Biochemist: The target is a PIN domain nuclease from Acidobacteriaceae, part of a toxin-antitoxin system.

Target sequence: MNAEPKRTVNKVVLDASVILALLKEERIDERALDLVQGGYMSAVNVAEVFSKLSDLGPSPSEAMEKISALLELLEEIVPFTNGQARTAGALRESTRHLGLSLGDRACLALAIALQADVYTVDLNWLSLGISGINIKALR

Starting minibinder: MFMKKIKKFFKKQAKELQKELKEAVKDGNFDPEEVQKLKIKLAVLYKAAKDVKELQEMIKKAEQ

Structure prediction before any mutation:
């Protein structure tokens, strides 16, 4: 491909729900794996994936071994920084009505830091009006 | 089916990498480092496909 549309320049941030939906074979938009390839995730959301996987059957060591190749498709698993922590804290008031977890707010904080498109399977996120990012659902 | 979509994704990626590898060696005038990088990418992709399938099967079995 010799030409790329401008819209492909935006970074992609995925929350844990996208990864979990893929692993649980839940209904999800067919673009999900294309978006994982080259996408970004907060290390907090990766930890959330491992935690949820241990509840689904695989031992922690099995989960870590078998998911690592999928996670290698990501451009980066981003450390949770002090700046992101401040942003995640500040997001509590505007997201309280949806009951977003710290992990959800960490995802949004990373997206704000990267000025990224955020992908989730949770349709409720579409009601959030957060300046500087676009929130998109994969359902 | 959702399982078909994941399998289809990995198959598509593998075909594109195989095509790149074929083009990289096509005329016999190739960069060995580039060829090695493509081979490694293909191996990682196959491992990812296998591991994701096995993880999905483990999750499905545990839900029974």
């Amino acid at each position: 491909m010799n030409a790329e549309p401008k819209r492909t320049v935006n970074k992609v941030v995925l929350d844990a729900s996208v990864i979990l939906a893929l692993l649980k074979e839940e209904r999800i938009d067919e673009r999900a794996l294309d978006l994982v390839q080259g996408g970004y995730m907060s290390a907090v959301n990766v930890a959330e994936v491992f935690s949820k996987l241990s509840d689904l059957g695989p031992s922690p060591s099995e989960a870590m071994e078998k998911i690592s190749a999928l996670l290698e498709l990501l451009e980066e698993i981003v450390p949770f920084t002090n700046g992101q922590a401040r942003t995640a804290g500040a997001l509590r008031e505007s997201t309280r009505h949806l009951g977003l977890s710290l992990g959800d707010r960490a995802c949004l904080a990373l997206a704000i830091a990267l000025q990224a498109d955020v992908y989730t399977v949770d349709l409720n996120w579409l009601s959030l009006g957060i300046s500087g990012i676009n929130i998109k659902a994969l359902r | 089916m959702f399982m078909k979509k994941i399998k289809k994704f990995f198959k598509k990626q593998a075909k594109e990498l195989q095509k790149e590898l074929k083009e990289a060696v096509k005329d016999g005038n190739f960069d060995p480092e580039e060829v090695q990088k493509l081979k490694i990418k293909l191996a990682v992709l196959y491992k990812a496909a296998k591991d994701v399938k096995e993880l999905q099967e483990m999750i499905k079995k545990a839900e029974q």

Structural biologist: Every structure and outcome here is a computed prediction, plausible but not verified by measurement.

Biochemist: The first trial changes the binder's glutamine 56 and methionine 58, both to isoleucine. What happens?

Structural biologist: Gln56 hydrogen-bonds to the backbone of target Leu22, and Met58 rests against target Glu62 and Lys66. Predicted affinity is essentially unchanged, so the starting design remains the incumbent. The isoleucines keep the packing, and a new salt bridge from binder Asp51 to target Lys66 may offset the lost hydrogen bond.

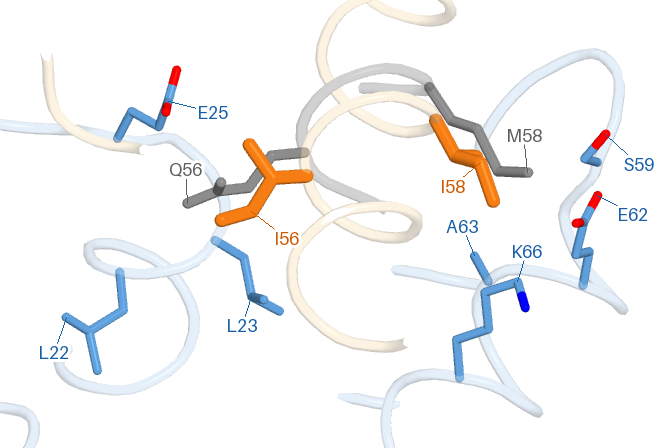
Isoleucines 56 and 58 near target Leu22, Leu23 and Lys66, with old side chains gray, new ones orange and target residues blue. The close-ups each come from a single predicted structure, whose polar contacts are dashed; the discussion ignores those that don't recur across predictions.

Biochemist: What about lysine 4 to histidine, lysine 5 to arginine and phenylalanine 9 to leucine?

Structural biologist: Lys4 has no lasting contact, Lys5 meets target Glu30, and Phe9 covers target Leu33 and Asp34. This ranks far better and becomes the incumbent. The binder shifts: His4 forms a backbone hydrogen bond with target Ile28, Arg5 lies against target Arg27 despite their like charges, and Leu9 contacts target Glu30 and Leu33. A closer fit along this target loop probably helps, though no single replacement can be credited.

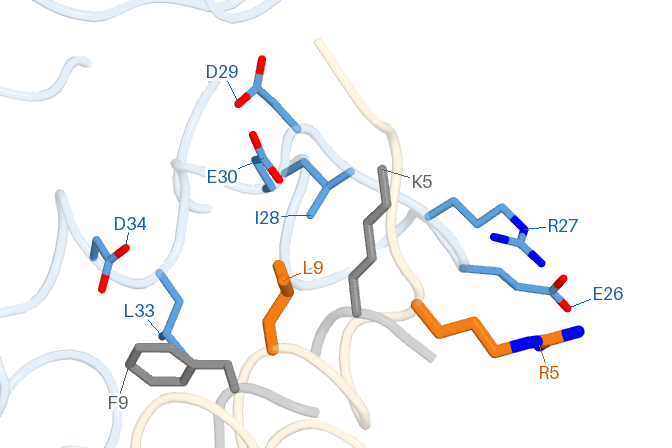
Phenylalanine 9 to leucine and lysine 5 to arginine, beside target Arg27, Glu30 and Leu33.

Biochemist: And isoleucine 6 and valine 44, both to threonine?

Structural biologist: Ile6 contacts target Leu22, Glu26 and Ile28; Val44 sits on target Ala69 and Leu73. The predicted effect is neutral, and the incumbent stays. Thr6 only grazes target Leu22, while Thr44, shaped like valine, keeps both partners.

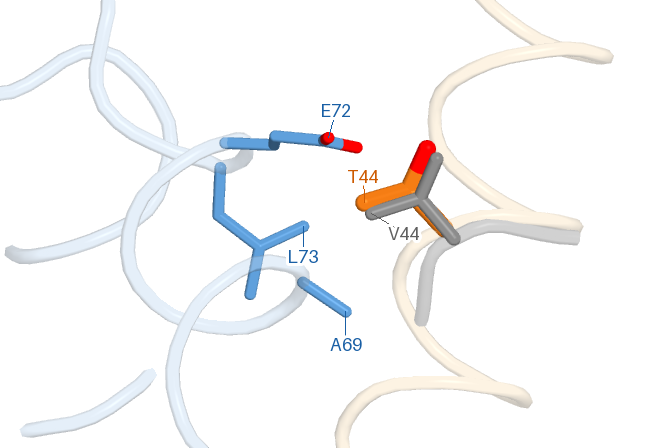
Valine 44 to threonine, near target Ala69 and Leu73.

Biochemist: Phenylalanine 10 to leucine, leucine 17 to alanine and lysine 47 to serine?

Structural biologist: They touch target Leu33, Gln37 (faintly) and Ala69, respectively. The variant ranks far worse and cannot be placed reliably. All three side chains shrink, which may remove needed packing.

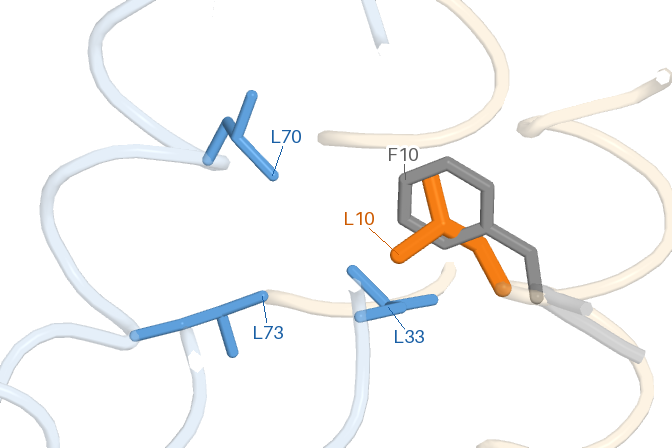
Phenylalanine 10 to leucine, with target Leu33, Leu70 and Leu73.

Biochemist: How do leucine 17 to methionine, leucine 55 to phenylalanine and methionine 58 to aspartate fare?

Structural biologist: Leu17 brushes target Gln37, Leu55 nestles among target Leu23, Leu53, Pro58 and Lys66, and Met58 meets target Pro58 and Glu62. Predicted affinity is much lower. Met17 changes little, but Phe55 and Asp58 both lose target Pro58. The ring may fit poorly, and aspartate may be repelled by target Glu62.

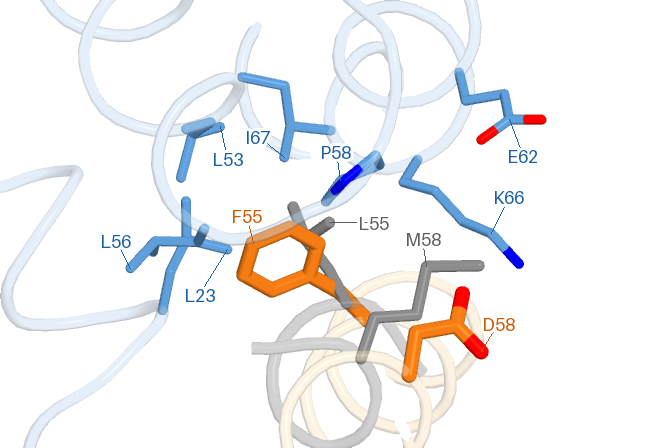
Leucine 55 to phenylalanine and methionine 58 to aspartate, near target Leu23, Pro58 and Glu62.

Biochemist: Next come methionine 3 to phenylalanine, isoleucine 59 to lysine and lysine 60 to tyrosine.

Structural biologist: Met3 lies along target Arg27 to Asp29, Ile59 contacts target Leu56 and Pro58, and Lys60 has no regular partner. Together these are predicted to weaken binding. Phe3 leaves that stretch, Tyr60 finds nothing, and Lys59 loses target Pro58, perhaps because a charge suits this nonpolar patch poorly.

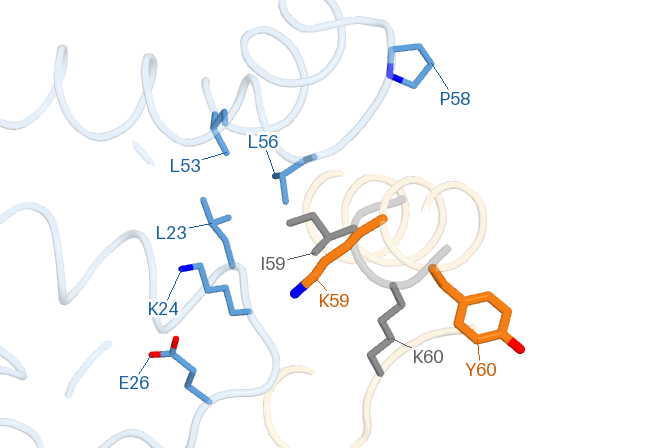
Isoleucine 59 to lysine and lysine 60 to tyrosine, near target Leu56 and Pro58.

Biochemist: Phenylalanine 2 to glutamine, glutamate 16 to asparagine and lysine 47 to leucine?

Structural biologist: Phe2 makes a backbone hydrogen bond with target Glu30, Glu16 sits near the like-charged target Asp34, and Lys47 touches target Ala69. The design ranks about level with the incumbent, which stays. Gln2 loses its bond, Asn16 removes the repulsion, and Leu47 keeps its contact, so gains and losses may cancel.

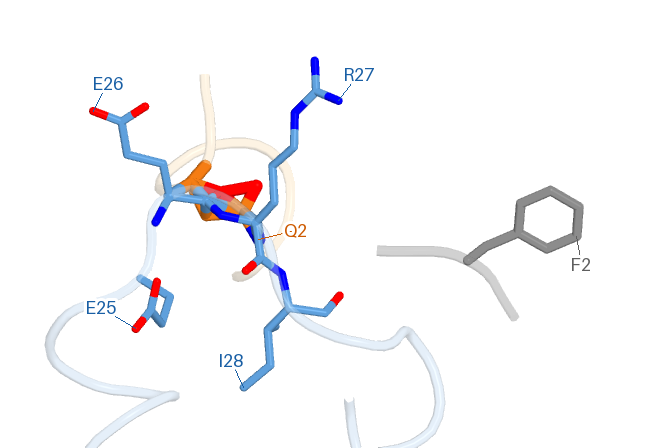
Phenylalanine 2 to glutamine near target Glu25 to Ile28, with the old binder laid onto the new pose.

Biochemist: What of methionine 3 to tyrosine with lysine 41 to threonine?

Structural biologist: Met3 again starts against target Arg27 to Asp29, while Lys41 has no steady partner. Predicted affinity hardly moves, leaving the incumbent in place. Tyr3 disengages and Thr41 reaches target Gln37, suggesting Met3's contacts are dispensable.

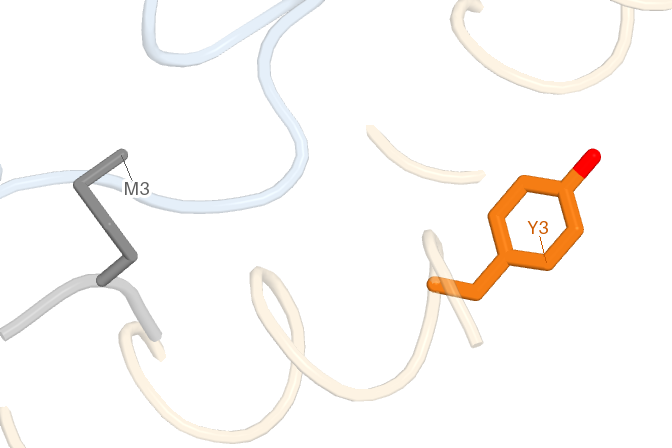
Methionine 3 to tyrosine, with the old binder laid onto the new pose and no target residue close enough to draw.

Biochemist: Glutamine 13 to serine, leucine 17 to phenylalanine and leucine 55 to methionine?

Structural biologist: Gln13 hydrogen-bonds to target Asp34 and Gln37, Leu17 skims Gln37, and Leu55 occupies the target patch around Leu23 and Leu53. The predicted effect is negative. Ser13 seems too short for those bonds, Phe17 has no stable contact, and Met55 trades target Leu53 for Ala63.

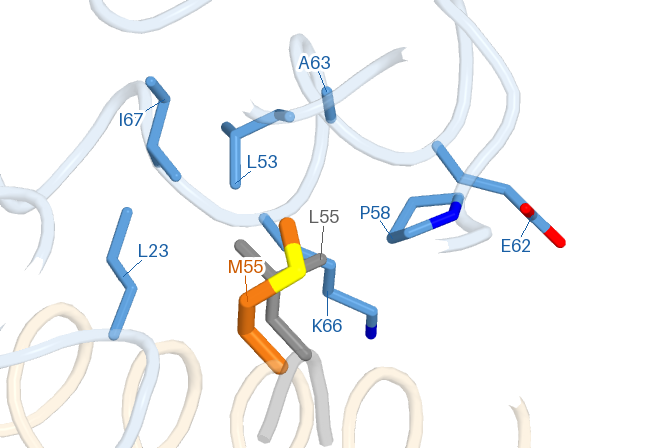
Leucine 55 to methionine, among target Leu23, Leu53 and Ala63.

Biochemist: And phenylalanine 2 to alanine with alanine 48 to phenylalanine?

Structural biologist: Phe2 has its backbone bond to target Glu30, and Ala48 sits against target Ala69 and Leu70. This ranks much worse, with no trustworthy binding pose. Since position 2 accepted glutamine, I suspect the ring at 48 crowds the target helix.

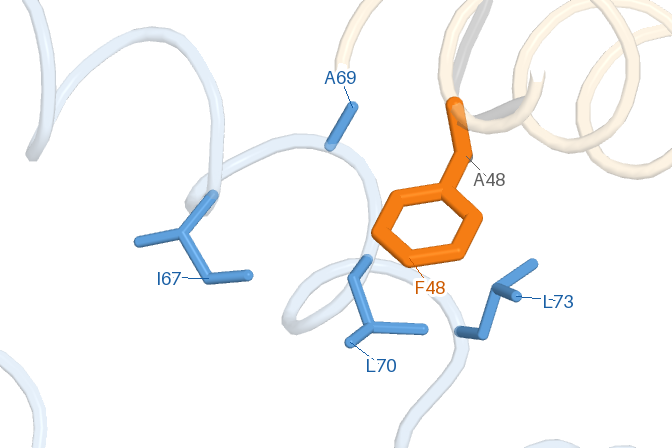
Alanine 48 to phenylalanine, facing target Ala69 and Leu70.

Biochemist: Valine 52 to lysine, glutamate 54 to phenylalanine and lysine 60 to glycine?

Structural biologist: Val52 lies on target Leu23 and Leu70, Glu54 forms a salt bridge with target Lys66, and Lys60 is free. They are predicted to weaken binding greatly, and the placement becomes uncertain. Putting a charge between leucines and removing a salt bridge could each be costly.

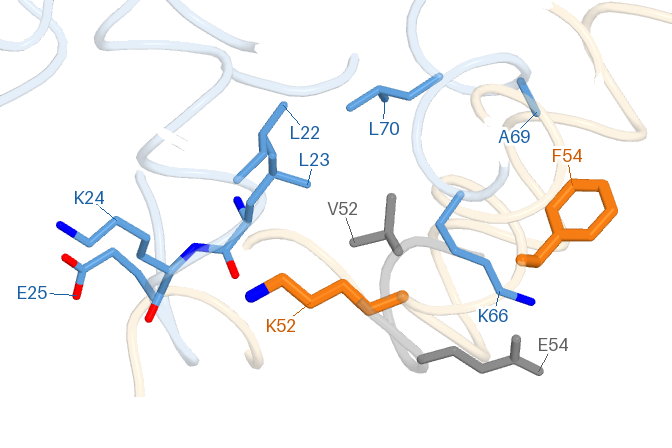
Valine 52 to lysine and glutamate 54 to phenylalanine near target Leu23, Lys66 and Leu70, with the variant laid onto the earlier pose.

Biochemist: What if isoleucine 6 and valine 44 go to threonine again, with glutamate 16 to lysine?

Structural biologist: Ile6 starts against target Leu22 and Ile28, Val44 against target Ala69 and Leu73, and Glu16 near target Asp34. Predicted affinity is higher, making this the incumbent. Lys16 forms a salt bridge with target Asp34, and binder Lys12 gains one with target Glu30. The threonines alone were neutral, so the charge reversal likely supplies the gain.

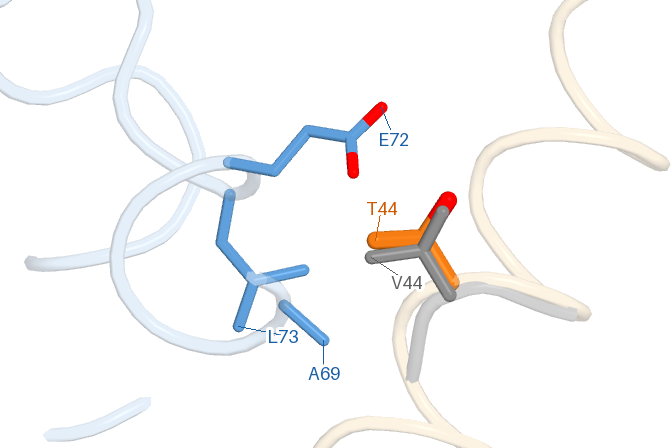
Valine 44 to threonine, beside target Ala69, Glu72 and Leu73.

Biochemist: Then lysine 12 to arginine and leucine 17 to asparagine?

Structural biologist: Lys12 pairs with target Glu30, and Leu17 now rests on target Gln37. The variant ranks better and takes over as incumbent. Arg12 keeps the salt bridge and adds packing, while Asn17 hydrogen-bonds to target Gln37. Either could help on this polar surface.

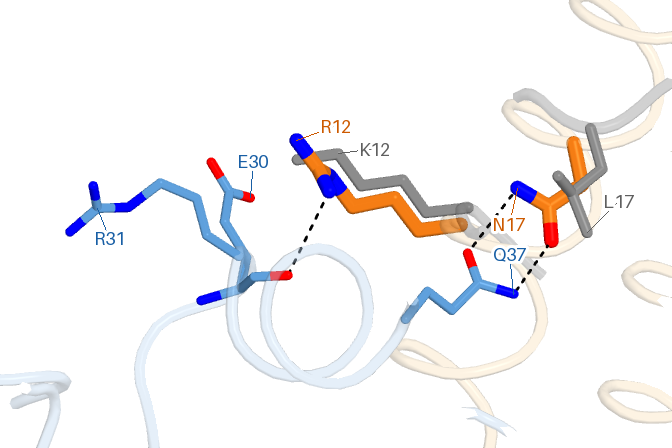
Lysine 12 to arginine and leucine 17 to asparagine, near target Glu30 and Gln37.

Biochemist: Phenylalanine 30 to tyrosine, glutamate 33 to lysine and lysine 47 to leucine?

Structural biologist: Only Lys47 has a consistent target contact, with Ala69. The predicted effect is strongly negative, and no dependable pose emerges. The contacts don't explain this, especially as Leu47 was tolerated earlier.

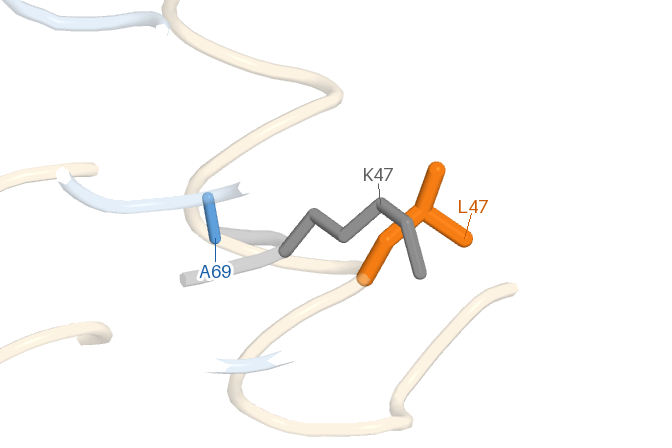
Lysine 47 to leucine, beside target Ala69.

Biochemist: How about arginine 5 to valine, glutamine 13 to isoleucine and glutamine 56 to tyrosine?

Structural biologist: All three make hydrogen bonds: Arg5 through its backbone to target Glu25, Gln13 to target Asp34 and Gln37, and Gln56 to the backbone of target Leu22 and Leu23. Predicted affinity is far lower. Those bonds all disappear. Position 56 tolerated isoleucine in the starting design and both trials replacing Gln13 rank worse, so Gln13 is a plausible contributor.

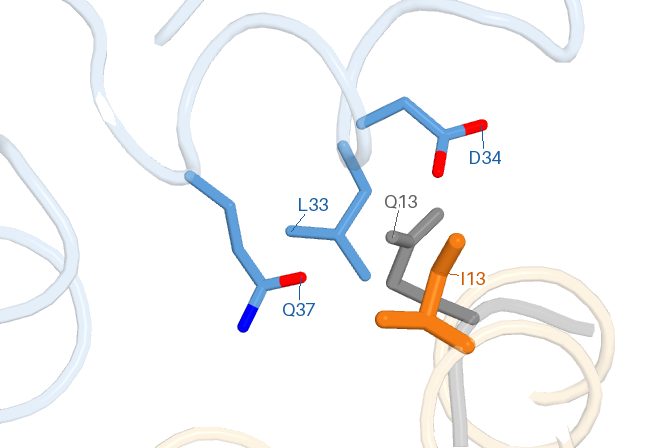
Glutamine 13 to isoleucine, near target Leu33, Asp34 and Gln37.

Biochemist: Leucine 45 to alanine, lysine 47 to glutamate and leucine 55 to phenylalanine?

Structural biologist: Leu45 touches target Leu73, Lys47 target Ala69, and Leu55 the target patch around Leu23. This ranks far worse, with no convincing placement. Ala45 probably gives up packing, and Phe55 may again fit badly.

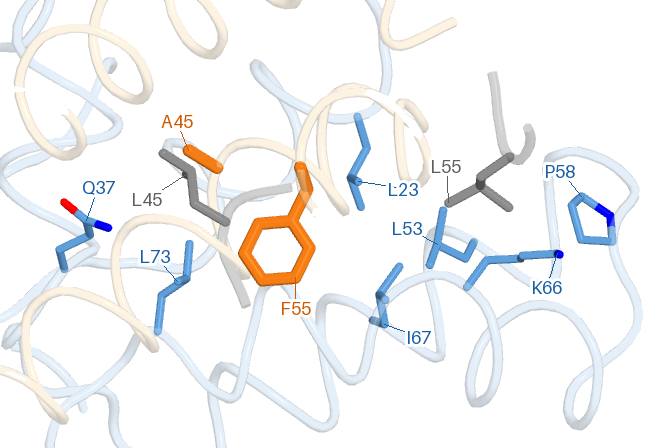
Leucine 55 to phenylalanine and leucine 45 to alanine near target Leu23 and Leu73, with the variant laid onto the earlier pose.

Biochemist: Which design is best overall?

Structural biologist: The incumbent carrying His4, Arg5, Thr6, Leu9, Arg12, Lys16, Asn17 and Thr44. It ranks far better than the start, with a confidently predicted interface.

Final sequence: MFMHRTKKLFKRQAKKNQKELKEAVKDGNFDPEEVQKLKIKLATLYKAAKDVKELQEMIKKAEQ

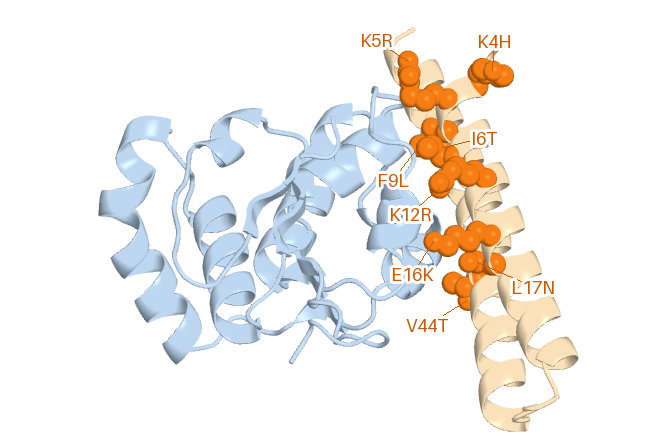
The final complex, target pale blue and binder pale orange, with side chains that differ from the start as orange spheres.

Biochemist: So what does this target want?

Structural biologist: On the binder's first helix, the predictions favor positive charges at 12 and 16 for target Glu30 and Asp34, and hydrogen-bonding amides at 13 and 17 for target Asp34 and Gln37. Residues 4 to 6 engage target Glu25, with nonpolar Leu9 and Phe10 against target Glu30 and Leu33.

On the second helix, they favor a small residue at 48 and aliphatic side chains at 45, 52, 55 and 59, covering the target's leucines and Pro58, with Glu54 paired to target Lys66. Although the replacements came in groups, the predictions argue against rings at 48 or 55, charges at 52 or 59, an acid at 58, and giving up Gln13.